# Substitutions in a nanobody against a MerR-type protein

The target was an HTH merR-type domain-containing protein from Bacteroidota, possibly just one domain of it. The binder was a 120-residue nanobody, numbered here sequentially along its chain.

Target sequence: MRKYQITNKNRTTDSNLLQALHLLFMEVQQLKKTLQDAIPKENAEVEIRDTEFVKDTVGVSDRTLLRYQNLGLIEVYRRDKSGRKYFRLDDIQRLKRYLSP

Starting nanobody: QVQLQESGGGLVQAGGSLRLSCAASGSISGIYVTGWYRQAPGKQRELLASINIFGKAIYADSVKDRFTISRDNAKNTVYLQINSLKPEDTAVYYCNSLRIYRDGSEEEYWGQGTQVTVSS

In silico complex, binder last:
């Protein structure tokens, strides 16, 4: 018995098609789950900006921005290979909102 | 201006605990960082811990396992929990707040201090 194969004479063409569609659907669902499990949630949402953006947006000098970093009011999130500082956009917006007025 | 009032000091036996409070009043908008310092007679004033408006705390290495800083924004109060007290912790404890203006200028405010005395 090729067990659930087309050669079963009690099966109709519609029944075979429905079985194939269910198997394909299950395969698609498994692939979707594999892709979802492979994508790190946290990395997809982090927006960053450089120092010049922070200075323009918050309205502060280099010296003041460095002071804020030392006080923990904003932190360098990442540096590129040339050493340029980048900050999380969420942190920049939080700082700007608190410094108003 | 800003007024800082420390409280919670006193006499405690070694191994004991105290909770110090720093209550801020007056024109308190723009106060971004509050810290606790101590000064024993003949010694320099030393920073123990600070906390900023976003709740980030920084501790001196000598006390980080025994001291905890926290803030209650609704009461404009910063607390220092001091545990496992030793006679060498005997000092006047001061709170300090830093006001930061948008132009980057700063003002610093000190409380009058509260005495902590740890007996054997």
């Amino acid at each position: 018995m090729r067990k659930y194969q087309i050669t079963n004479k009690n099966r109709t063409t519609d029944s075979n098609l429905l079985q194939a569609l269910h198997l394909l659907f299950m395969e698609v669902q498994q692939l979707k789950k594999t892709l979802q499990d492979a994508i790190p949630k946290e990395n997809a949402e982090v927006e960053i900006r450089d120092t010049e953006f922070v200075k323009d947006t918050v309205g502060v000098s280099d010296r003041t921005l460095l002071r804020y970093q030392n006080l923990g009011l904003i932190e360098v999130y990442r540096r590129d290979k040339s050493g340029r500082k980048y900050f999380r956009l969420d942190d920049i917006q939080r700082l700007k909102r608190y410094l108003s007025p | 201006q800003v007024q800082l009032q420390e409280s919670g000091g006193g006499l405690v036996q070694a191994g004991g605990s105290l909770r110090l409070s720093c209550a801020a009043s007056g024109s308190i908008s723009g106060i971004y960082v509050t810290g606790w310092y101590r000064q024993a007679p003949g010694k320099q004033r030393e920073l123990l811990a600070s906390i900023n408006i976003f709740g980030k705390a920084i501790y001196a290495d000598s006390v980080k396992d025994r001291f905890t800083i926290s803030r209650d924004n609704a009461k404009n109060t910063v607390y220092l929990q001091i545990n496992s007290l030793k006679p060498e912790d005997t000092a006047v404890y001061y709170c300090n707040s830093l006001r930061i203006y948008r132009d980057g200028s700063e003002e610093e405010y000190w409380g009058q201090g509260t005495q902590v005395t740890v007996s054997s």

The site spanned helices and loops. The nanobody's three binding loops, CDR1 to CDR3, initially met the target's Tyr68, Leu71, Leu73, Tyr98 and Leu99, along with the charged Arg67, Glu75 and Arg94. Each step was compared with the baseline, the best design up to that point. All structures and binding outcomes were computed, not measured.

## Step 1: Binder positions 52 and 101

Threonine went in place of Asn52, which hydrogen-bonded to the backbone of target Leu71 and Gly72 and touched Leu73. Phenylalanine went in place of Tyr101, which grazed target Tyr68.

The variant came out ahead in the prediction and became the baseline. Thr52 rested against target Gly72 and Leu73, Phe101 remained peripheral, and binder Ile31 gained nonpolar contacts. Better packing may have outweighed the lost hydrogen bonds, though neither substitution was tested alone.

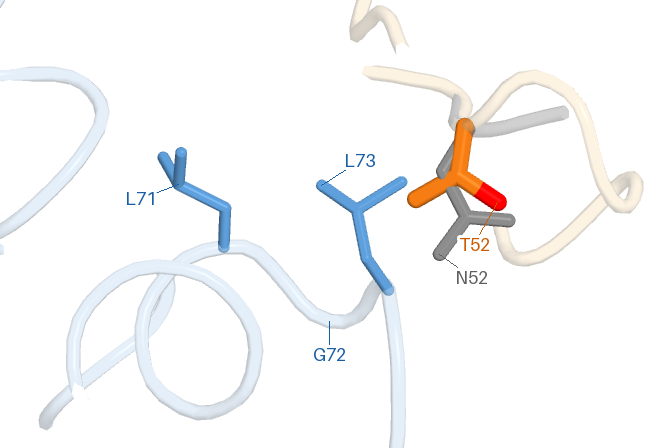
Threonine (new, orange) in place of Asn52 (old, gray, overlaid on the new pose), beside target Leu71, Gly72 and Leu73 (blue). Here and below, any dashes link polar atoms that lie close in one sampled model; the text follows the consensus of the predictions, so the two can differ.

## Step 2: Binder positions 50 and 56

This step put asparagine in place of Ser50, which had no steady contact, and phenylalanine in place of Lys56, the salt-bridge partner of target Glu75.

By the model, the result was far less likely to bind. The pose moved: Phe56 met target His22, Phe25 and Gly72, and Asn50 brushed Leu18. The ring may have favored a different surface at the cost of the original fit.

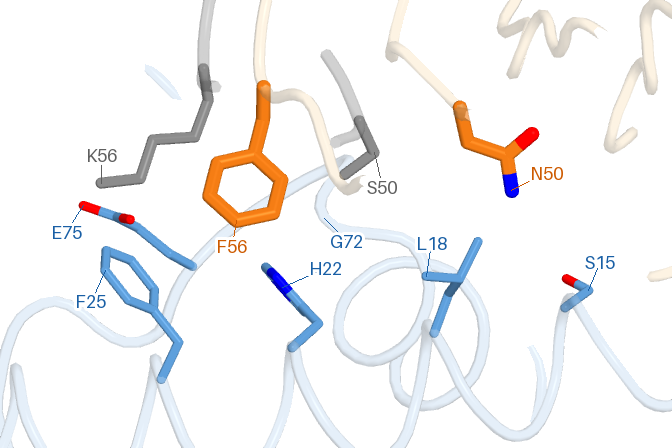
Phenylalanine in place of Lys56 and asparagine in place of Ser50, with target Leu18, His22, Phe25 and Glu75.

## Step 3: Binder positions 54 and 58

Glutamine was tried in place of Phe54, which lay against target Leu73, Arg94, Leu95 and Tyr98, with serine in place of Ile58, which lacked a steady contact.

The modelled interaction became much weaker. In a shifted pose, Gln54 hydrogen-bonded to the backbone of target Gly72, Ser58 found no partner, and binder Ile31 lost its contacts. One hydrogen bond was probably poor compensation for the ring's broad packing.

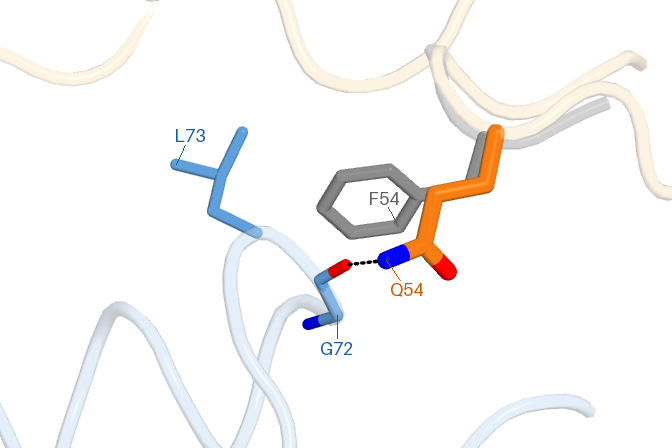
Glutamine in place of Phe54, near target Gly72 and Leu73, with the old binder overlaid.

## Step 4: Binder positions 32 and 58

Leucine went in place of both Tyr32, by then only skimming target Leu73, and Ile58, still without a steady partner.

The pair outperformed the baseline in silico and was carried forward. The binder repositioned, with Leu32 against target Leu73, Tyr98 and Leu99, and Leu58 against Leu71. Binder Ile100 reached target Leu99, while Ile31 disengaged. Both leucines covered hydrophobic surface, so either could have supplied the gain.

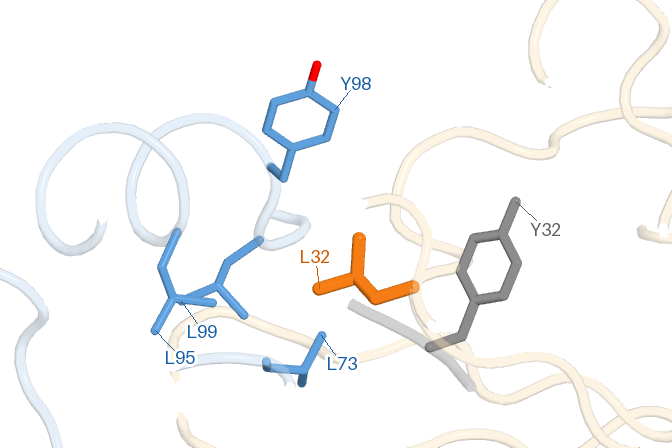
Leucine in place of Tyr32, among target Leu73, Leu95, Tyr98 and Leu99.

## Step 5: Binder position 54

The sole substitution was aspartate in place of Phe54, whose ring contacted target Leu73, Arg94 and Tyr98.

This design fell far behind in the prediction. Asp54 formed a salt bridge with target Arg94 and a hydrogen bond with Tyr98, but no longer reached Leu73. Even well-matched polar partners apparently could not replace aromatic packing here.

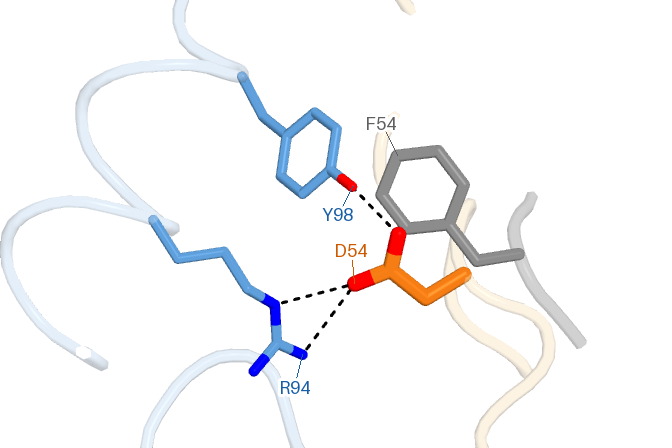
Aspartate in place of Phe54, beside target Arg94 and Tyr98, with the old binder overlaid.

## Step 6: Binder position 29

In CDR1, glycine went in place of Ser29, which made only glancing contact with target Ser100.

Predicted binding was essentially unchanged, and the baseline stood. Gly29 kept the same faint contact, suggesting that the serine side chain had contributed little.

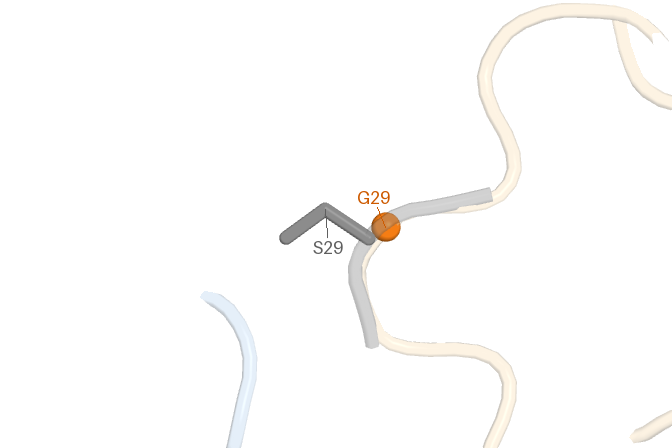
Glycine in place of Ser29, with no target residue close enough to draw.

## Step 7: Binder positions 53 and 99

Leucine was introduced in place of Ile53, which leaned on target Tyr98, and glycine in place of Arg99, which grazed target Ser100.

The variant underperformed badly in silico. Leu53 still met target Tyr98 and Gly99 had no steady contact, but the pose moved. These small contact changes did not explain the loss; glycine may have loosened CDR3.

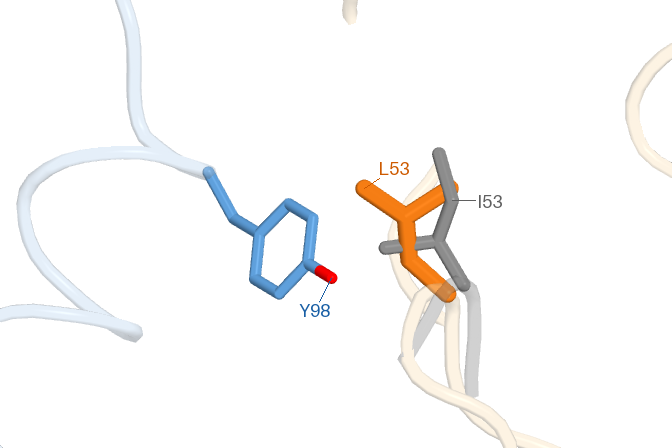
Leucine in place of Ile53, next to target Tyr98, with the old binder overlaid.

## Step 8: Binder positions 54 and 106

Glutamate went in place of Phe54, the ring against target Leu73, Arg94 and Tyr98. Tyrosine went in place of Glu106, which formed a salt bridge with target Arg67.

The model rated binding far less likely and gave no reliable arrangement of the complex. Removing a hydrophobic anchor and a charge pair together plausibly cost too much.

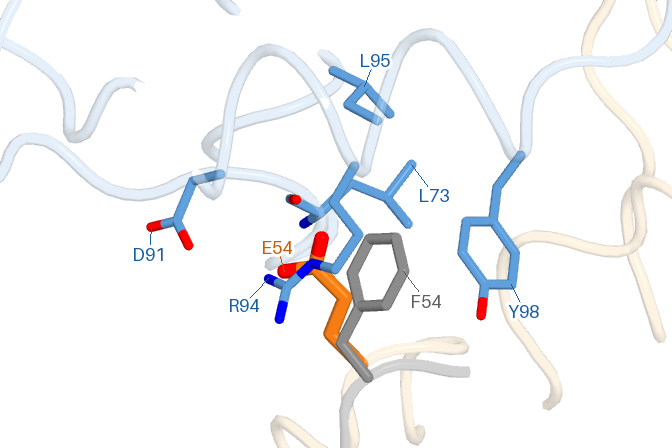
Glutamate in place of Phe54, laid onto the earlier pose near target Leu73, Arg94 and Tyr98.

## Step 9: Binder positions 52 and 106

This step combined leucine in place of Thr52, which sat against target Gly72 and Leu73, with aspartate in place of Glu106, the partner of target Arg67.

It came out far behind in the prediction, with no trustworthy pose. Leucine may have crowded the target loop, or the shorter aspartate may have fallen short of the arginine.

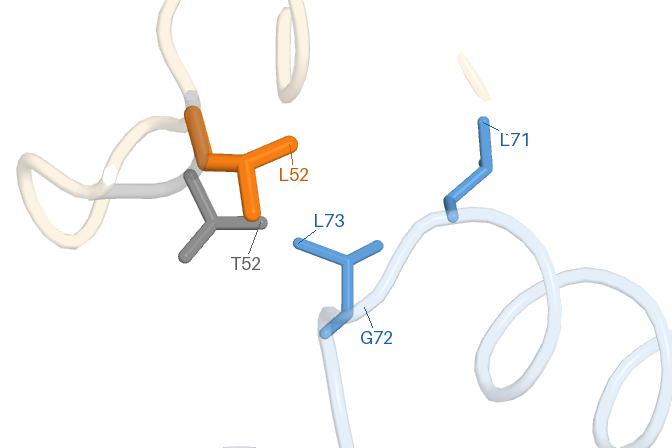
Leucine in place of Thr52, by target Leu71, Gly72 and Leu73.

## Step 10: Binder position 100

Leucine was tried in place of Ile100, which touched target Tyr68 and Leu99 and shared a backbone hydrogen bond with target Ser100.

The modelled interaction grew stronger, making this the new baseline. Leu100 kept the Tyr68 contact and backbone bond, though not the Leu99 contact, and binder Phe101 gained a backbone hydrogen bond to target Tyr68. Moving the side-chain branch farther from the backbone may have let CDR3 settle better.

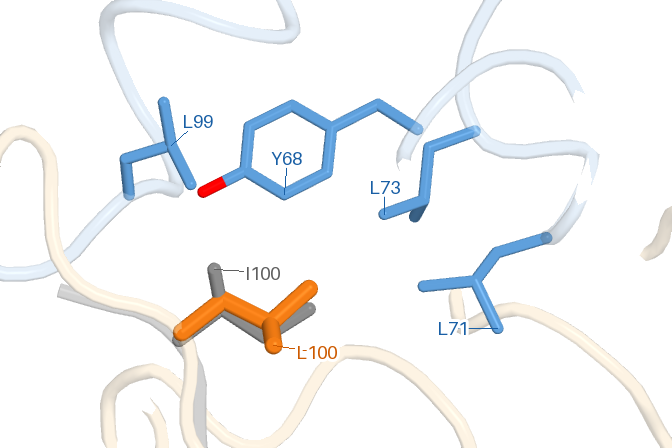
Leucine in place of Ile100, with target Tyr68, Leu71, Leu73 and Leu99.

## Step 11: Binder positions 53 and 102

Threonine went in place of Ile53, a neighbor of target Tyr98, and isoleucine in place of Arg102. The arginine touched target Leu99 and hydrogen-bonded to the backbone of Lys96 and Ser100.

The variant was about level in the prediction and was not kept. Thr53 lost steady contact, while Ile102 met target Gly59, Leu99 and Pro101 and retained the backbone bond to Ser100. Either both original side chains were dispensable, or gains and losses cancelled.

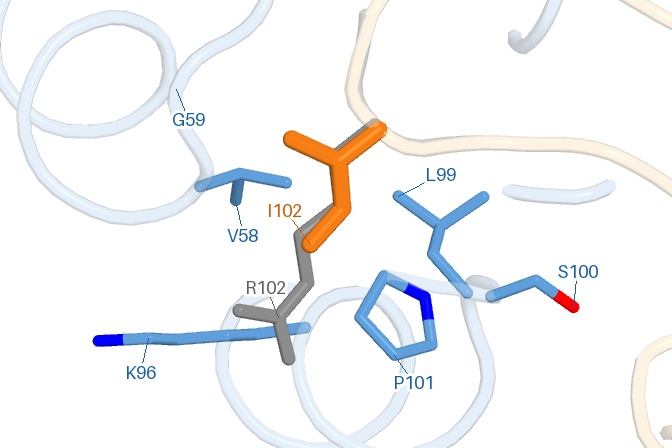
Isoleucine in place of Arg102, near target Gly59, Lys96, Leu99, Ser100 and Pro101.

## Step 12: Binder position 101

Tyrosine returned in place of Phe101, which rested on target Ser100 and bonded through its backbone to target Tyr68.

Binding was about equally likely by the model, so phenylalanine stayed. Tyr101 made the same contacts, and its hydroxyl seemed immaterial. This hinted that Thr52 had driven the gain in step 1, although the surrounding design had since changed.

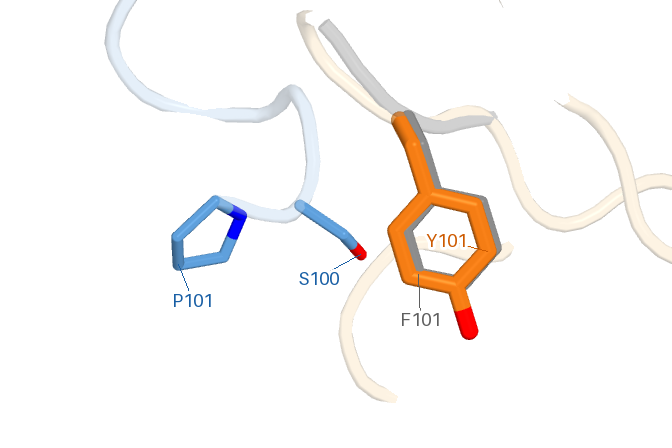
Tyrosine in place of Phe101, beside target Ser100 and Pro101.

## Step 13: Binder position 106

Tyrosine in place of Glu106, the salt-bridge partner of target Arg67, was now tested alone.

The design underperformed in silico. The pose shifted and Tyr106 only brushed the arginine, although binder Gly104 gained a backbone hydrogen bond to it. The lost charge pair was the likely cause.

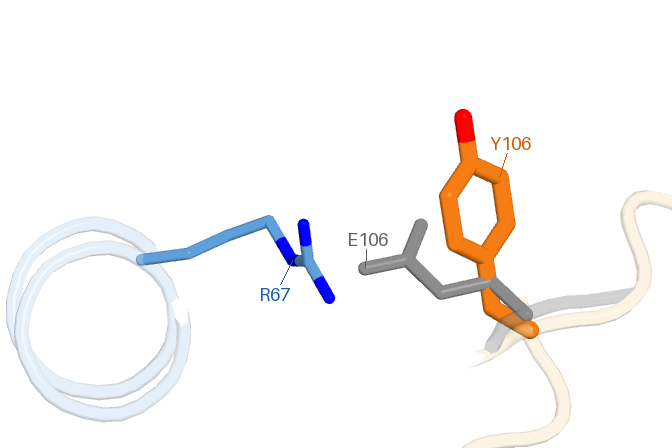
Tyrosine in place of Glu106, near target Arg67, with the old binder overlaid.

## Step 14: Binder positions 33 and 98

Glutamate went in place of Val33, which contacted target Leu71 and Leu73, and phenylalanine in place of Leu98, which also contacted Leu71.

The modelled interaction weakened sharply. Phe98 still met target Leu71, but Glu33 scarcely did, and the displaced binder lost the backbone bond between its Leu100 and target Ser100. A charge beside the leucines, a bulkier ring, or both probably spoiled the fit.

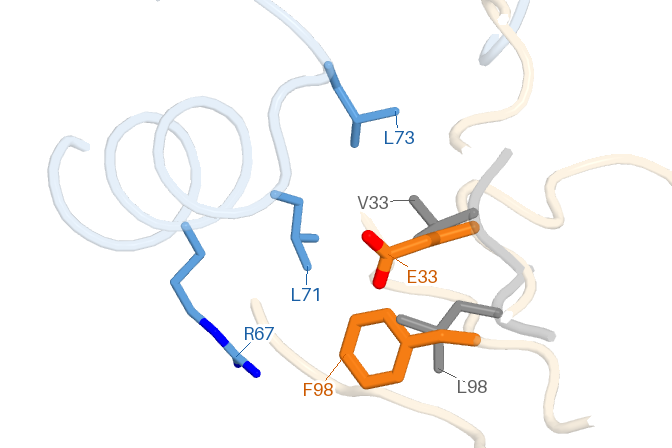
Phenylalanine in place of Leu98 and glutamate in place of Val33, with target Arg67, Leu71 and Leu73.

## Step 15: Binder position 100

Tyrosine was introduced in place of Leu100, which lay against target Tyr68 and shared a backbone bond with target Ser100.

The prediction put this variant far behind. Tyr100 kept those contacts and added target Leu71 and Leu73, but the pose moved and binder Val33 lost Leu71. The ring was probably too large for a space that accommodated isoleucine and leucine.

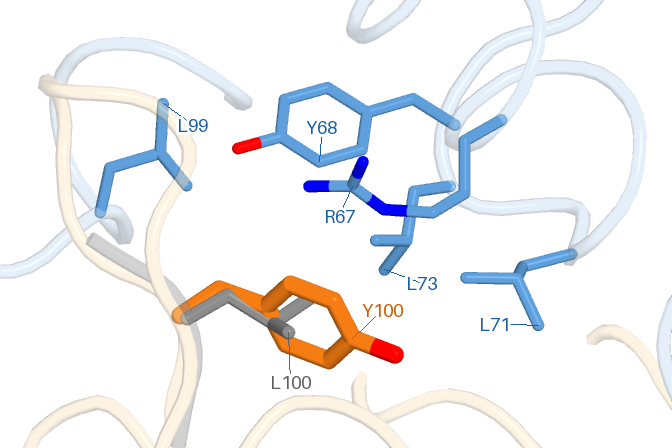
Tyrosine in place of Leu100, among target Tyr68, Leu71 and Leu73, with the old binder overlaid.

## Step 16: Binder positions 54 and 102

Leucine went in place of Phe54, the contact for target Leu73, Arg94 and Tyr98. Glutamate went in place of Arg102, which engaged target Lys96, Leu99 and Ser100.

By the model, binding became much less likely, and no dependable pose emerged. Leucine may have been an inadequate stand-in for the ring, but the charge reversal could also have been responsible.

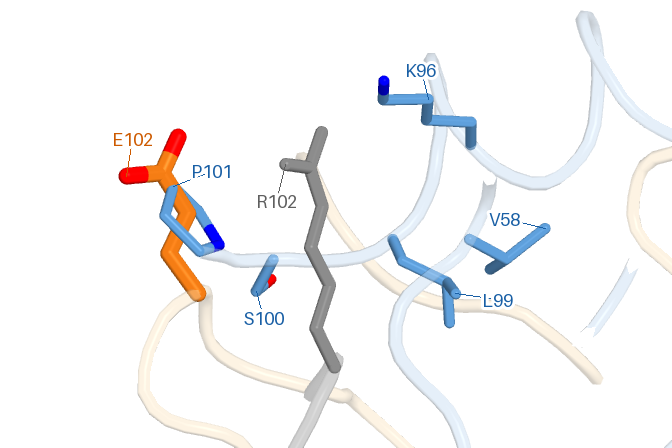
Glutamate in place of Arg102, laid onto the earlier pose near target Lys96, Leu99 and Ser100.

## Step 17: Binder positions 54 and 98

Asparagine was tried in place of Phe54, which covered target Leu73, Arg94 and Tyr98, with lysine in place of Leu98, which touched target Leu71.

The variant greatly underperformed in silico. Asn54 hydrogen-bonded to target Tyr98 and Lys98 grazed target Arg67, a like charge. Binder Lys56 paired with target Glu75, but this apparently could not offset losing nonpolar contacts at both positions.

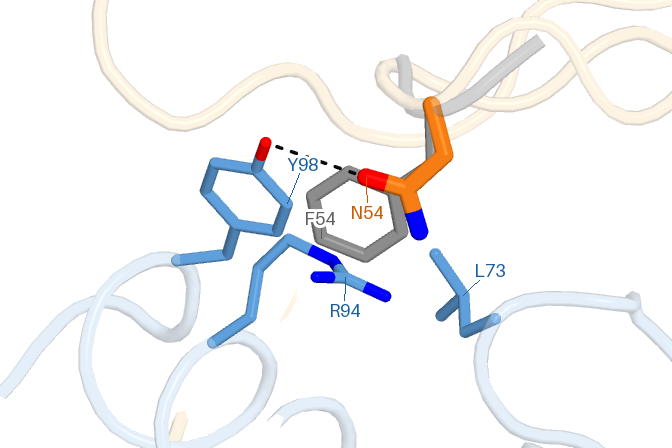
Asparagine in place of Phe54, with target Leu73, Arg94 and Tyr98.

## What the predictions favored

The best design came from step 10 and carried Leu32, Thr52, Leu58, Leu100 and Phe101. It came out far ahead of the starting nanobody in the prediction, with a confidently modelled interface.

Final nanobody: QVQLQESGGGLVQAGGSLRLSCAASGSISGILVTGWYRQAPGKQRELLASITIFGKALYADSVKDRFTISRDNAKNTVYLQINSLKPEDTAVYYCNSLRLFRDGSEEEYWGQGTQVTVSS

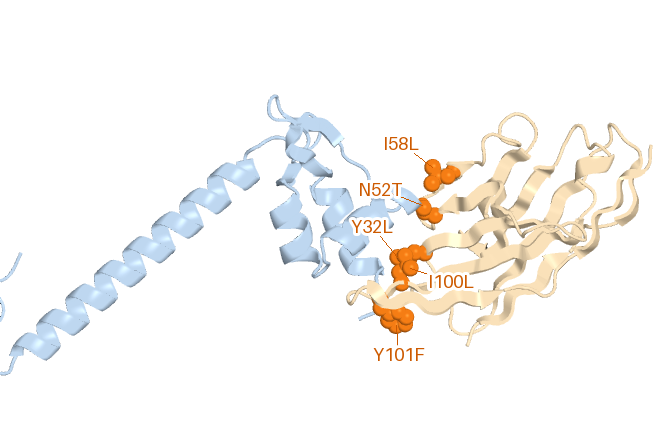
The final complex, with the target pale blue, the binder pale orange and the substituted side chains as orange spheres.

The predictions favored close hydrophobic coverage of target Leu71, Leu73, Tyr98 and Leu99, supplied by binder Leu32, Val33, Leu58 and Leu98, with a compact threonine at position 52. They also favored phenylalanine at 54: every variant lacking it fared far worse, though only aspartate was tested alone.

In CDR3, the model preferred leucine at 100 against target Tyr68, backbone hydrogen bonds to target Tyr68 and Ser100, and glutamate at 106 opposite target Arg67. Binder positions 29 and 101 tolerated the modest changes tried.

The predictions argued against polar or charged side chains on the hydrophobic patch, a bulky ring at binder position 100, and loss of the salt bridge to target Arg67. New contacts were a poor guide when they came at the expense of the existing fit.